Designing a nanobody against a Klebsiella pneumoniae DEAD/DEAH box helicase

A phenylalanine in a loop is the lone aromatic residue at this site on the DEAD/DEAH box helicase of Klebsiella pneumoniae. The rest of the site is rich in leucine and valine, with several acidic side chains among them. Every structure and every effect on binding described here is predicted by computation rather than measured.

The target, possibly one domain of the protein: SQTGSGKTAAFLLPTLNGLATEDTFVPFKERMKAVTQPNILVISPTRELAQQVCQDAIAFVRHMKGVRIAAIMGGMPFGKQIQQLKGAQVVVATPGRLLDLVNRRQIKLDKVDALIVDEADRMLDLGFSEDLEAIS

The starting nanobody: QVQLQESGGGLVQPGGSLRLSCAASGSINVLKPMGWYRQAPGKQREPVAISLFPRLLKYAEPVKGRFTISRDNAQNKVYLQMNSLKPEDTAVYYCWLRDLVTSEESWGQGTQVTVSS

The predicted pose of the binder on its target:
Amino acid sequence: SQTGSGKTAAFLLPTLNGLATEDTFVPFKERMKAVTQPNILVISPTRELAQQVCQDAIAFVRHMKGVRIAAIMGGMPFGKQIQQLKGAQVVVATPGRLLDLVNRRQIKLDKVDALIVDEADRMLDLGFSEDLEAIS
Amino acid sequence: QVQLQESGGGLVQPGGSLRLSCAASGSINVLKPMGWYRQAPGKQREPVAISLFPRLLKYAEPVKGRFTISRDNAQNKVYLQMNSLKPEDTAVYYCWLRDLVTSEESWGQGTQVTVSS
């Protein structure tokens, strides 16, 4: 596999499984009707890493009904990103585009209950210095 | 780089309360989590309470239920309400900020909290 792709998404799996079993799970059809409010946010430093993490996470959740993952990154047409963002519970984003979309009120972060920072060769659960998995 | 200034520390008896305040020198946005760390004598600096987003709050286990972090983004401040204080809470408390765009961290100079009878 590519360096760390399967391993990078693997430690997201407990959090991803929680999405389908949470009391607050909202069906996809209903999520499409409101501004996107993801439960899991992953910050990646480059769009290539954001896309790779997103693809890996999608592969992990393909057996889970109603889980939707979106990538937010610079260089992609704005309208397509807003369309792909609809209903997403997991967002993998580069910081600049994410801030832009927050300021334009296309995404709200009020429902985020897990924040993961993808730094170079590590995924971090920010704030308590917990390494989720080292990925070269 | 954002500069941080703590206030509100002091001497308090066990069971008492204190409210720490931290003022930031620049605009605070959703990509600039803030929080509080502490360092007791002879120990390493440890996280106490972190506000990642308005509703994503994390607390160290020893302070859960007793401490509450809150933010006022309009005034560029973060607060730590500390209730039911114990001698074990005695430490220098540091305000912390991380800029998720630049990965830079900022620290205040610290404010002493002493819990003693």

Residues are numbered sequentially along each chain, without an antibody numbering scheme. At the start, the binder's CDR1 meets target L99, V102 and L109, its CDR2 covers a surface that includes V112, L115, L126 and F128, and its CDR3 reaches P95 and E119. Each mutant is made from the current lead, the best design so far, and compared with it. All changes are in the binder.

1. The first mutant changes F to G at position 53, in CDR2, where the phenylalanine lies against target L41, L109, V112 and L115. The modelled interaction gets weaker, and the starting design remains the lead. Glycine makes no lasting contact, and losses elsewhere include the salt bridge from binder K58 to target D125. Removing the side chain probably uncovers a hydrophobic patch and loosens the loop.

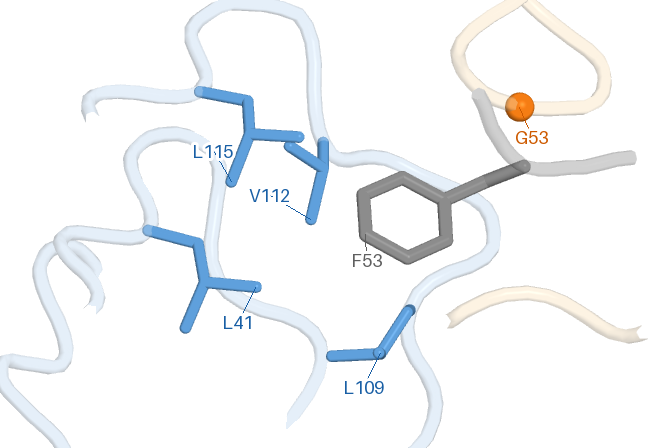
F to G at position 53, with the old side chain in gray, the new residue in orange, and target L41, L109, V112 and L115 in blue. These views use one predicted model apiece and draw its polar contacts as dashes; a bond that most other predictions lack is treated as absent in the text.

2. Binder I50, also in CDR2, rests on target G127 and F128. Changing I to L at position 50 is expected to enhance affinity, and this mutant becomes the current lead. Leucine touches the same residues, while binder R55 gains contact with target D110. Moving the side chain's branch away from the backbone may let CDR2 settle more comfortably.

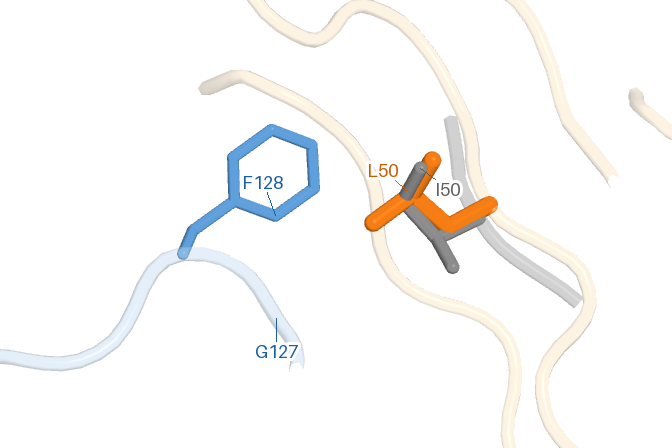
I to L at position 50, beside target G127 and F128.

3. In CDR1, V to F at position 30 replaces a valine that touches target V102 and L109. The mutant ranks worse and is set aside. The ring keeps those partners and also reaches target L99, so the contacts alone do not explain the loss. It may be too bulky to sit easily against the target helix.

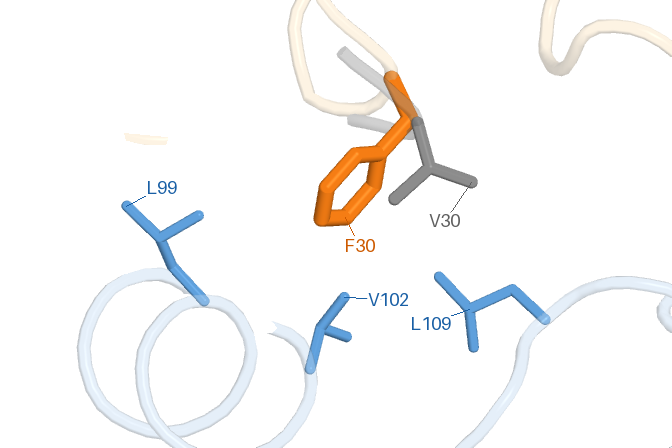
V to F at position 30, with target L99, V102 and L109.

4. The change of N to V at position 29 alters a CDR1 residue that only grazes target L99. The modelled interaction gets much weaker, so asparagine stays. The mutant cannot be placed reliably on the target, leaving its contacts unknown. Asparagine may support a loop shape that the branched, nonpolar valine cannot.

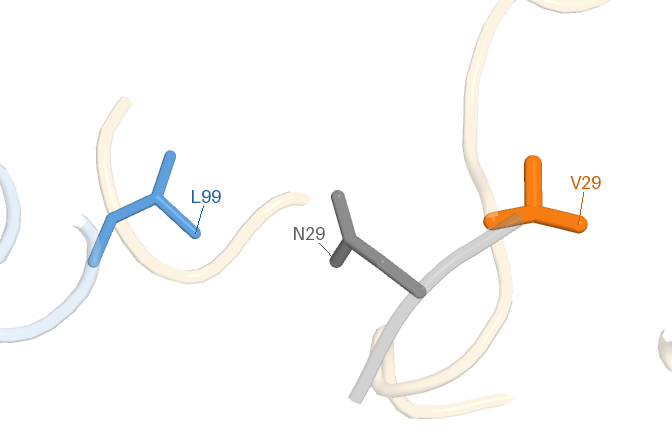
N to V at position 29, overlaid on the earlier design's pose near target L99.

5. Next comes F to L at position 53, replacing the ring that meets target L41, L109, V112 and L115. This mutant ranks better and takes over as the current lead. Leucine keeps L109 and V112 but gives up L41 and L115. Taken with the glycine result, this suggests that the position needs a hydrophobic side chain, and that a moderate aliphatic one fits better than a rigid ring.

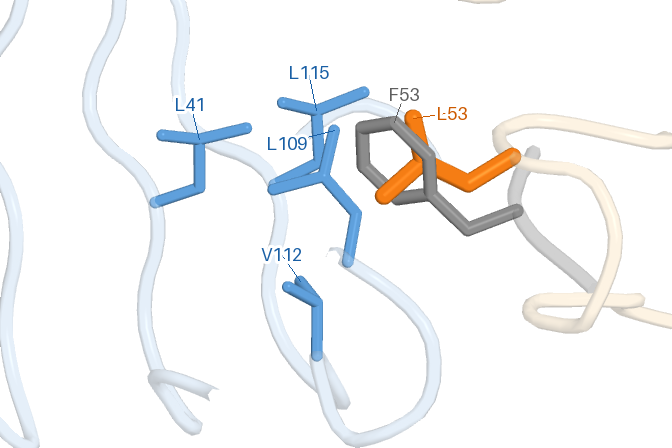
F to L at position 53, among target L41, L109, V112 and L115.

6. Changing E to Q at position 105 removes the charge from a CDR3 residue that has no persistent contact with the target. Predicted affinity is about the same, and the change is not kept. Glutamine likewise finds no partner, although binder L50 picks up target F128, a contact absent from the current lead. The charge here seems to matter little.

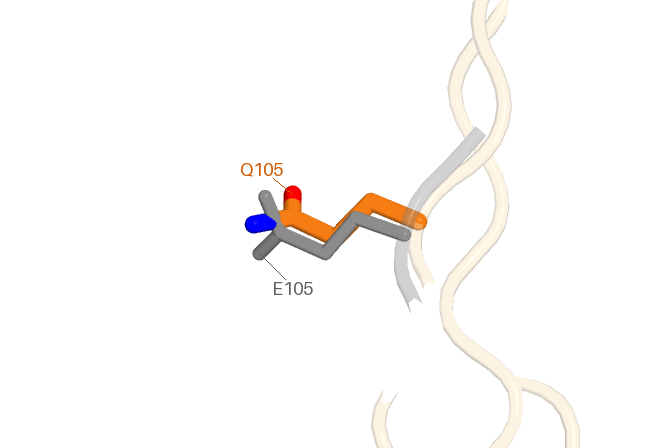
E to Q at position 105, with no target residue near enough to draw.

7. Binder V101, in CDR3, sits against target P95. With V to I at position 101, the ranking hardly moves, and the lead keeps valine. Isoleucine meets the same proline, and its extra carbon apparently finds little more surface to bury.

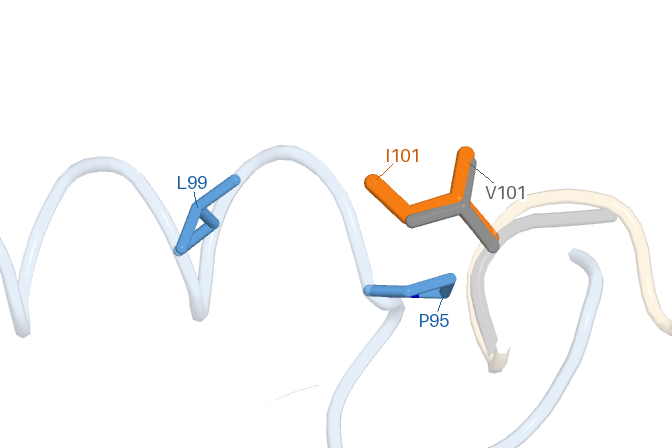
V to I at position 101, near target P95 and L99.

8. In CDR2, L to Y at position 56 replaces a leucine lying on target V112 and D113. The change is expected to reduce affinity and is dropped. Tyrosine hydrogen bonds to the D113 backbone and touches D113, A114 and L115, while binder R98 gains target L126. Contact with V112 is lost, however, and the new interactions may not make up for leucine's fit there.

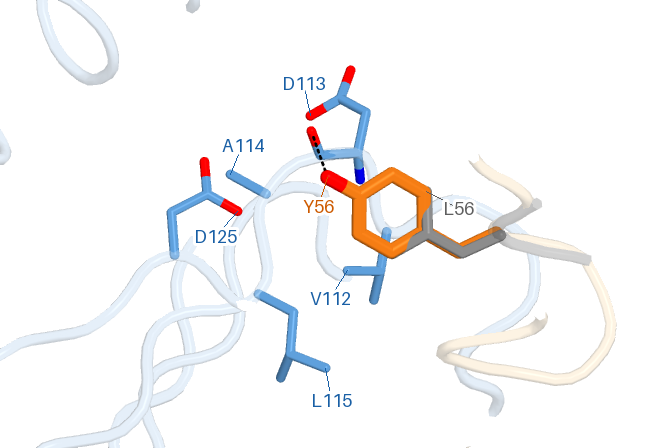
L to Y at position 56, with target V112, D113, A114, L115 and D125.

9. The change of K to R at position 58 exchanges one basic residue for another where CDR2 leans on target F128. The modelled interaction is essentially unchanged, so lysine stays. Arginine also lies against F128, as binder L50 now does. Either long side chain can probably offer the ring a similar surface.

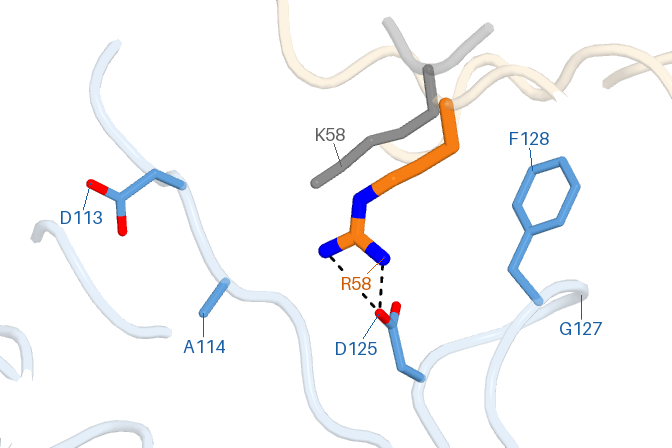
K to R at position 58, with target D113, A114, D125, G127 and F128.

10. Binder L31, in CDR1, touches the target's helical residues P95 and L99. A mutant with L to I at position 31 ranks about level with the current lead and is not carried forward. Isoleucine retains those contacts and adds target L98, and binder V30 gains target V102. The two isomers appear to cover this nonpolar surface about equally well.

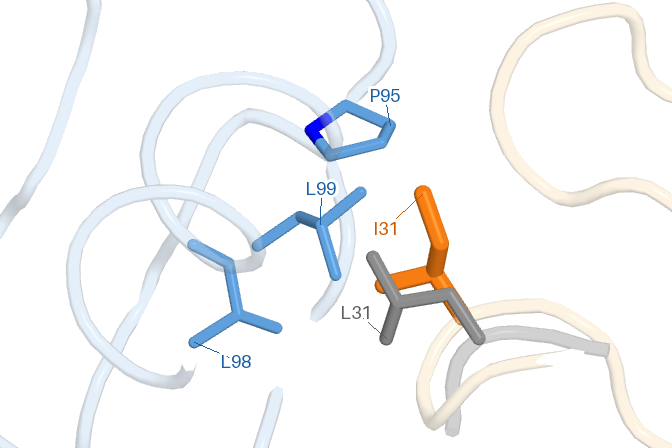
L to I at position 31, against target P95, L98 and L99.

11. Changing K to M at position 32 puts an uncharged side chain in place of a CDR1 lysine that has no stable partner on the target. The modelled interaction gets stronger, making this the current lead. Methionine has no stable partner either, but binder V30 gains contact with target V102. The benefit is probably indirect, perhaps through the way CDR1 is held or through removal of a charge near a nonpolar surface.

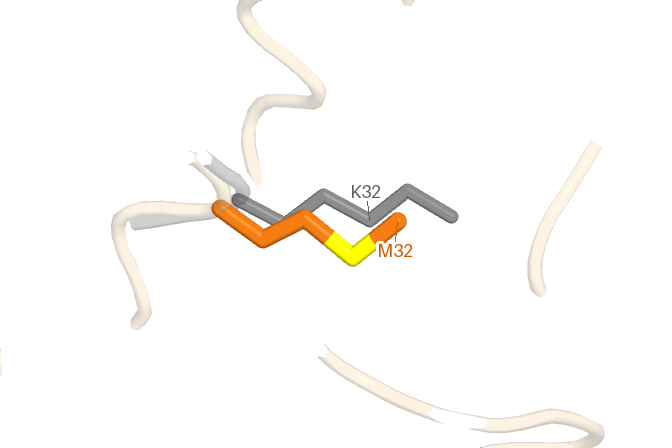
K to M at position 32, with no target residue within drawing range.

12. The neighboring binder proline lightly brushes target L115 and L126. Changing P to D at position 33 is expected to reduce affinity sharply, and proline is retained. No dependable bound structure emerges for the mutant. Plausibly, aspartate both releases a backbone restraint and brings a negative charge close to leucines that cannot compensate for it.

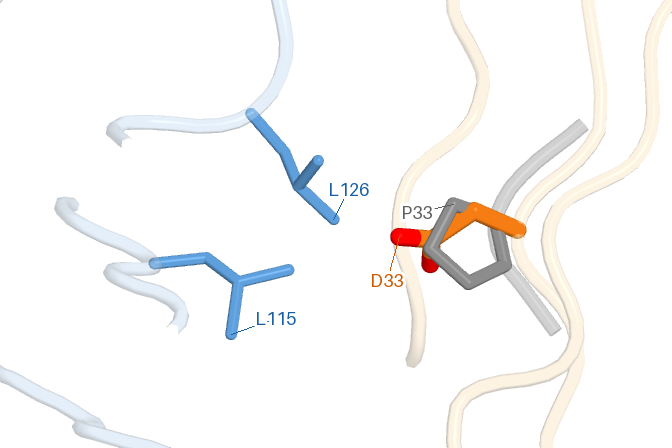
P to D at position 33, overlaid on the earlier design's pose near target L115 and L126.

13. With L to R at position 56, a charged side chain replaces the leucine that contacts target V112 and D113. The mutant ranks far worse and is discarded. Arginine touches D113, hydrogen bonds to its backbone and forms a salt bridge with target D125, while binder L53 gains target L115. Like tyrosine, though, it loses V112. The new polar bonds probably fail to repay the lost nonpolar packing and the cost of drawing a charge out of water.

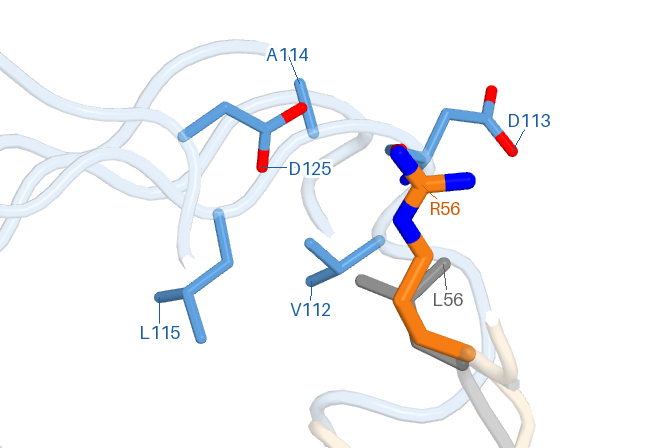
L to R at position 56, with target V112, D113, A114, L115 and D125.

14. The change of L to A at position 31 shortens a side chain that, in the current lead, spans target P95, L98 and L99. The modelled interaction weakens, so leucine stays. Alanine holds no regular contact with the target. Since isoleucine is tolerated, the likely requirement is enough hydrophobic bulk to reach the helix.

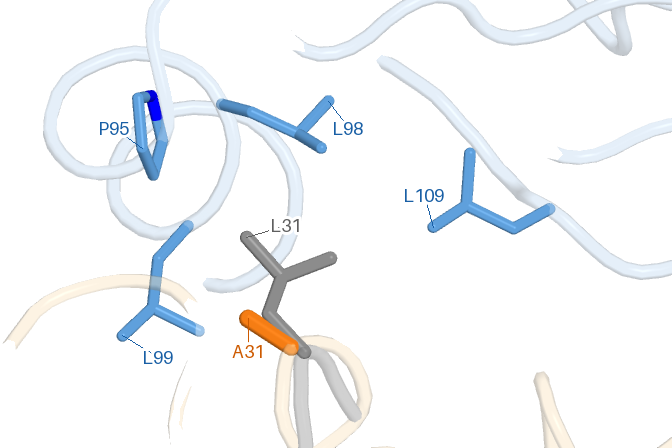
L to A at position 31, with target P95, L98, L99 and L109.

15. Binder L50 now rests on target G127, and the next mutant changes L to F at position 50. Little effect on affinity is expected, and the lead stands. The ring reaches target F128 as well as G127. The original isoleucine also touches both, so reaching F128 from here does not seem to decide the ranking.

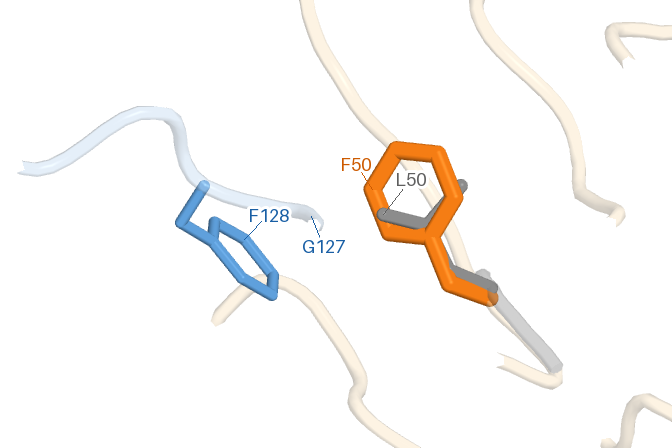
L to F at position 50, beside target G127 and F128.

16. The change of K to R at position 58 recurs, now in the lead carrying M32, where the lysine still lies against target F128. It again ranks about the same and is left out. Arginine keeps F128 and adds a hydrogen bond to the backbone of target D113. That bond may merely replace one with water.

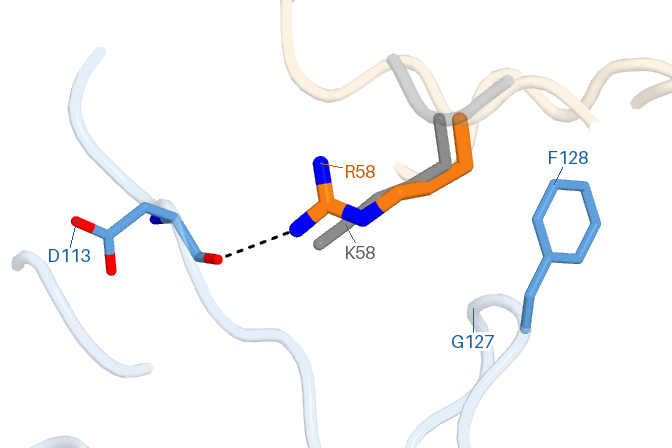
K to R at position 58, near target D113, G127 and F128.

17. In CDR2, Y to I at position 59 replaces a tyrosine that makes only glancing contact with target F128. The modelled interaction holds roughly steady, and tyrosine is kept. Isoleucine also just skims the ring, while binder K58 gains target G127. The position is probably too peripheral for this change to matter.

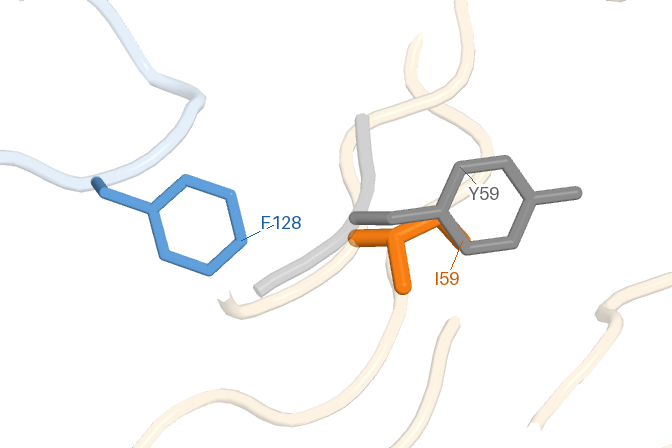
Y to I at position 59, near target F128.

The best design overall is mutant 11, which carries I to L at position 50, F to L at position 53 and K to M at position 32. It ranks far better than the start, and its interface is predicted with confidence.

Its sequence: QVQLQESGGGLVQPGGSLRLSCAASGSINVLMPMGWYRQAPGKQREPVALSLLPRLLKYAEPVKGRFTISRDNAQNKVYLQMNSLKPEDTAVYYCWLRDLVTSEESWGQGTQVTVSS

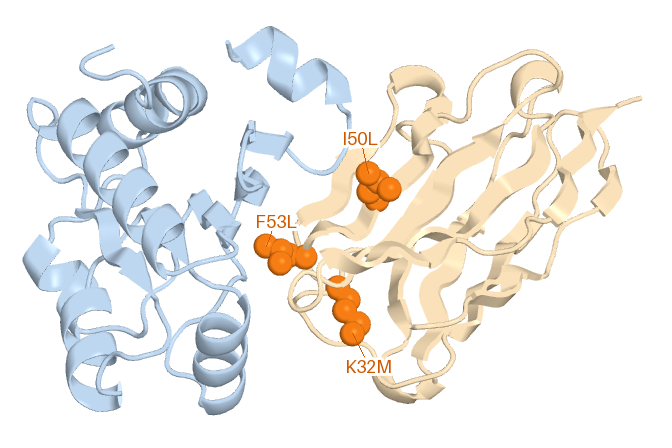
The whole final complex, with the target in pale blue, the binder in pale orange, and side chains that differ from the start as orange spheres.

Against this target, the predictions favor a largely hydrophobic interface built from medium-sized aliphatic side chains. In CDR1, V30 covers target V102 and L109, and position 31 needs the reach of leucine or isoleucine to meet target P95, L98 and L99. Around them, the favored residues are N29, which touches target L99 in the final complex, P33, and methionine over lysine at position 32.

In CDR2, leucine is favored at position 53, against target L109 and V112, and at position 56, against target V112 and D113. Position 50, over target G127, does better with leucine than isoleucine and also accepts phenylalanine. Position 58 takes lysine or arginine against target F128, and position 101 in CDR3 takes valine or isoleucine against target P95. Binder P47, L52 and R55 touch target F128, L126 and D110, respectively, and binder R98 forms a salt bridge with target E119, but no mutant tests these positions.

The predictions disfavor stripping the side chain from position 31 or 53, placing a large ring at 30 or 56, and above all introducing valine at 29, aspartate at 33 or arginine at 56. They reward nonpolar side chains sized to the surface beneath them, whereas an added hydrogen bond or salt bridge is no assurance of higher predicted affinity.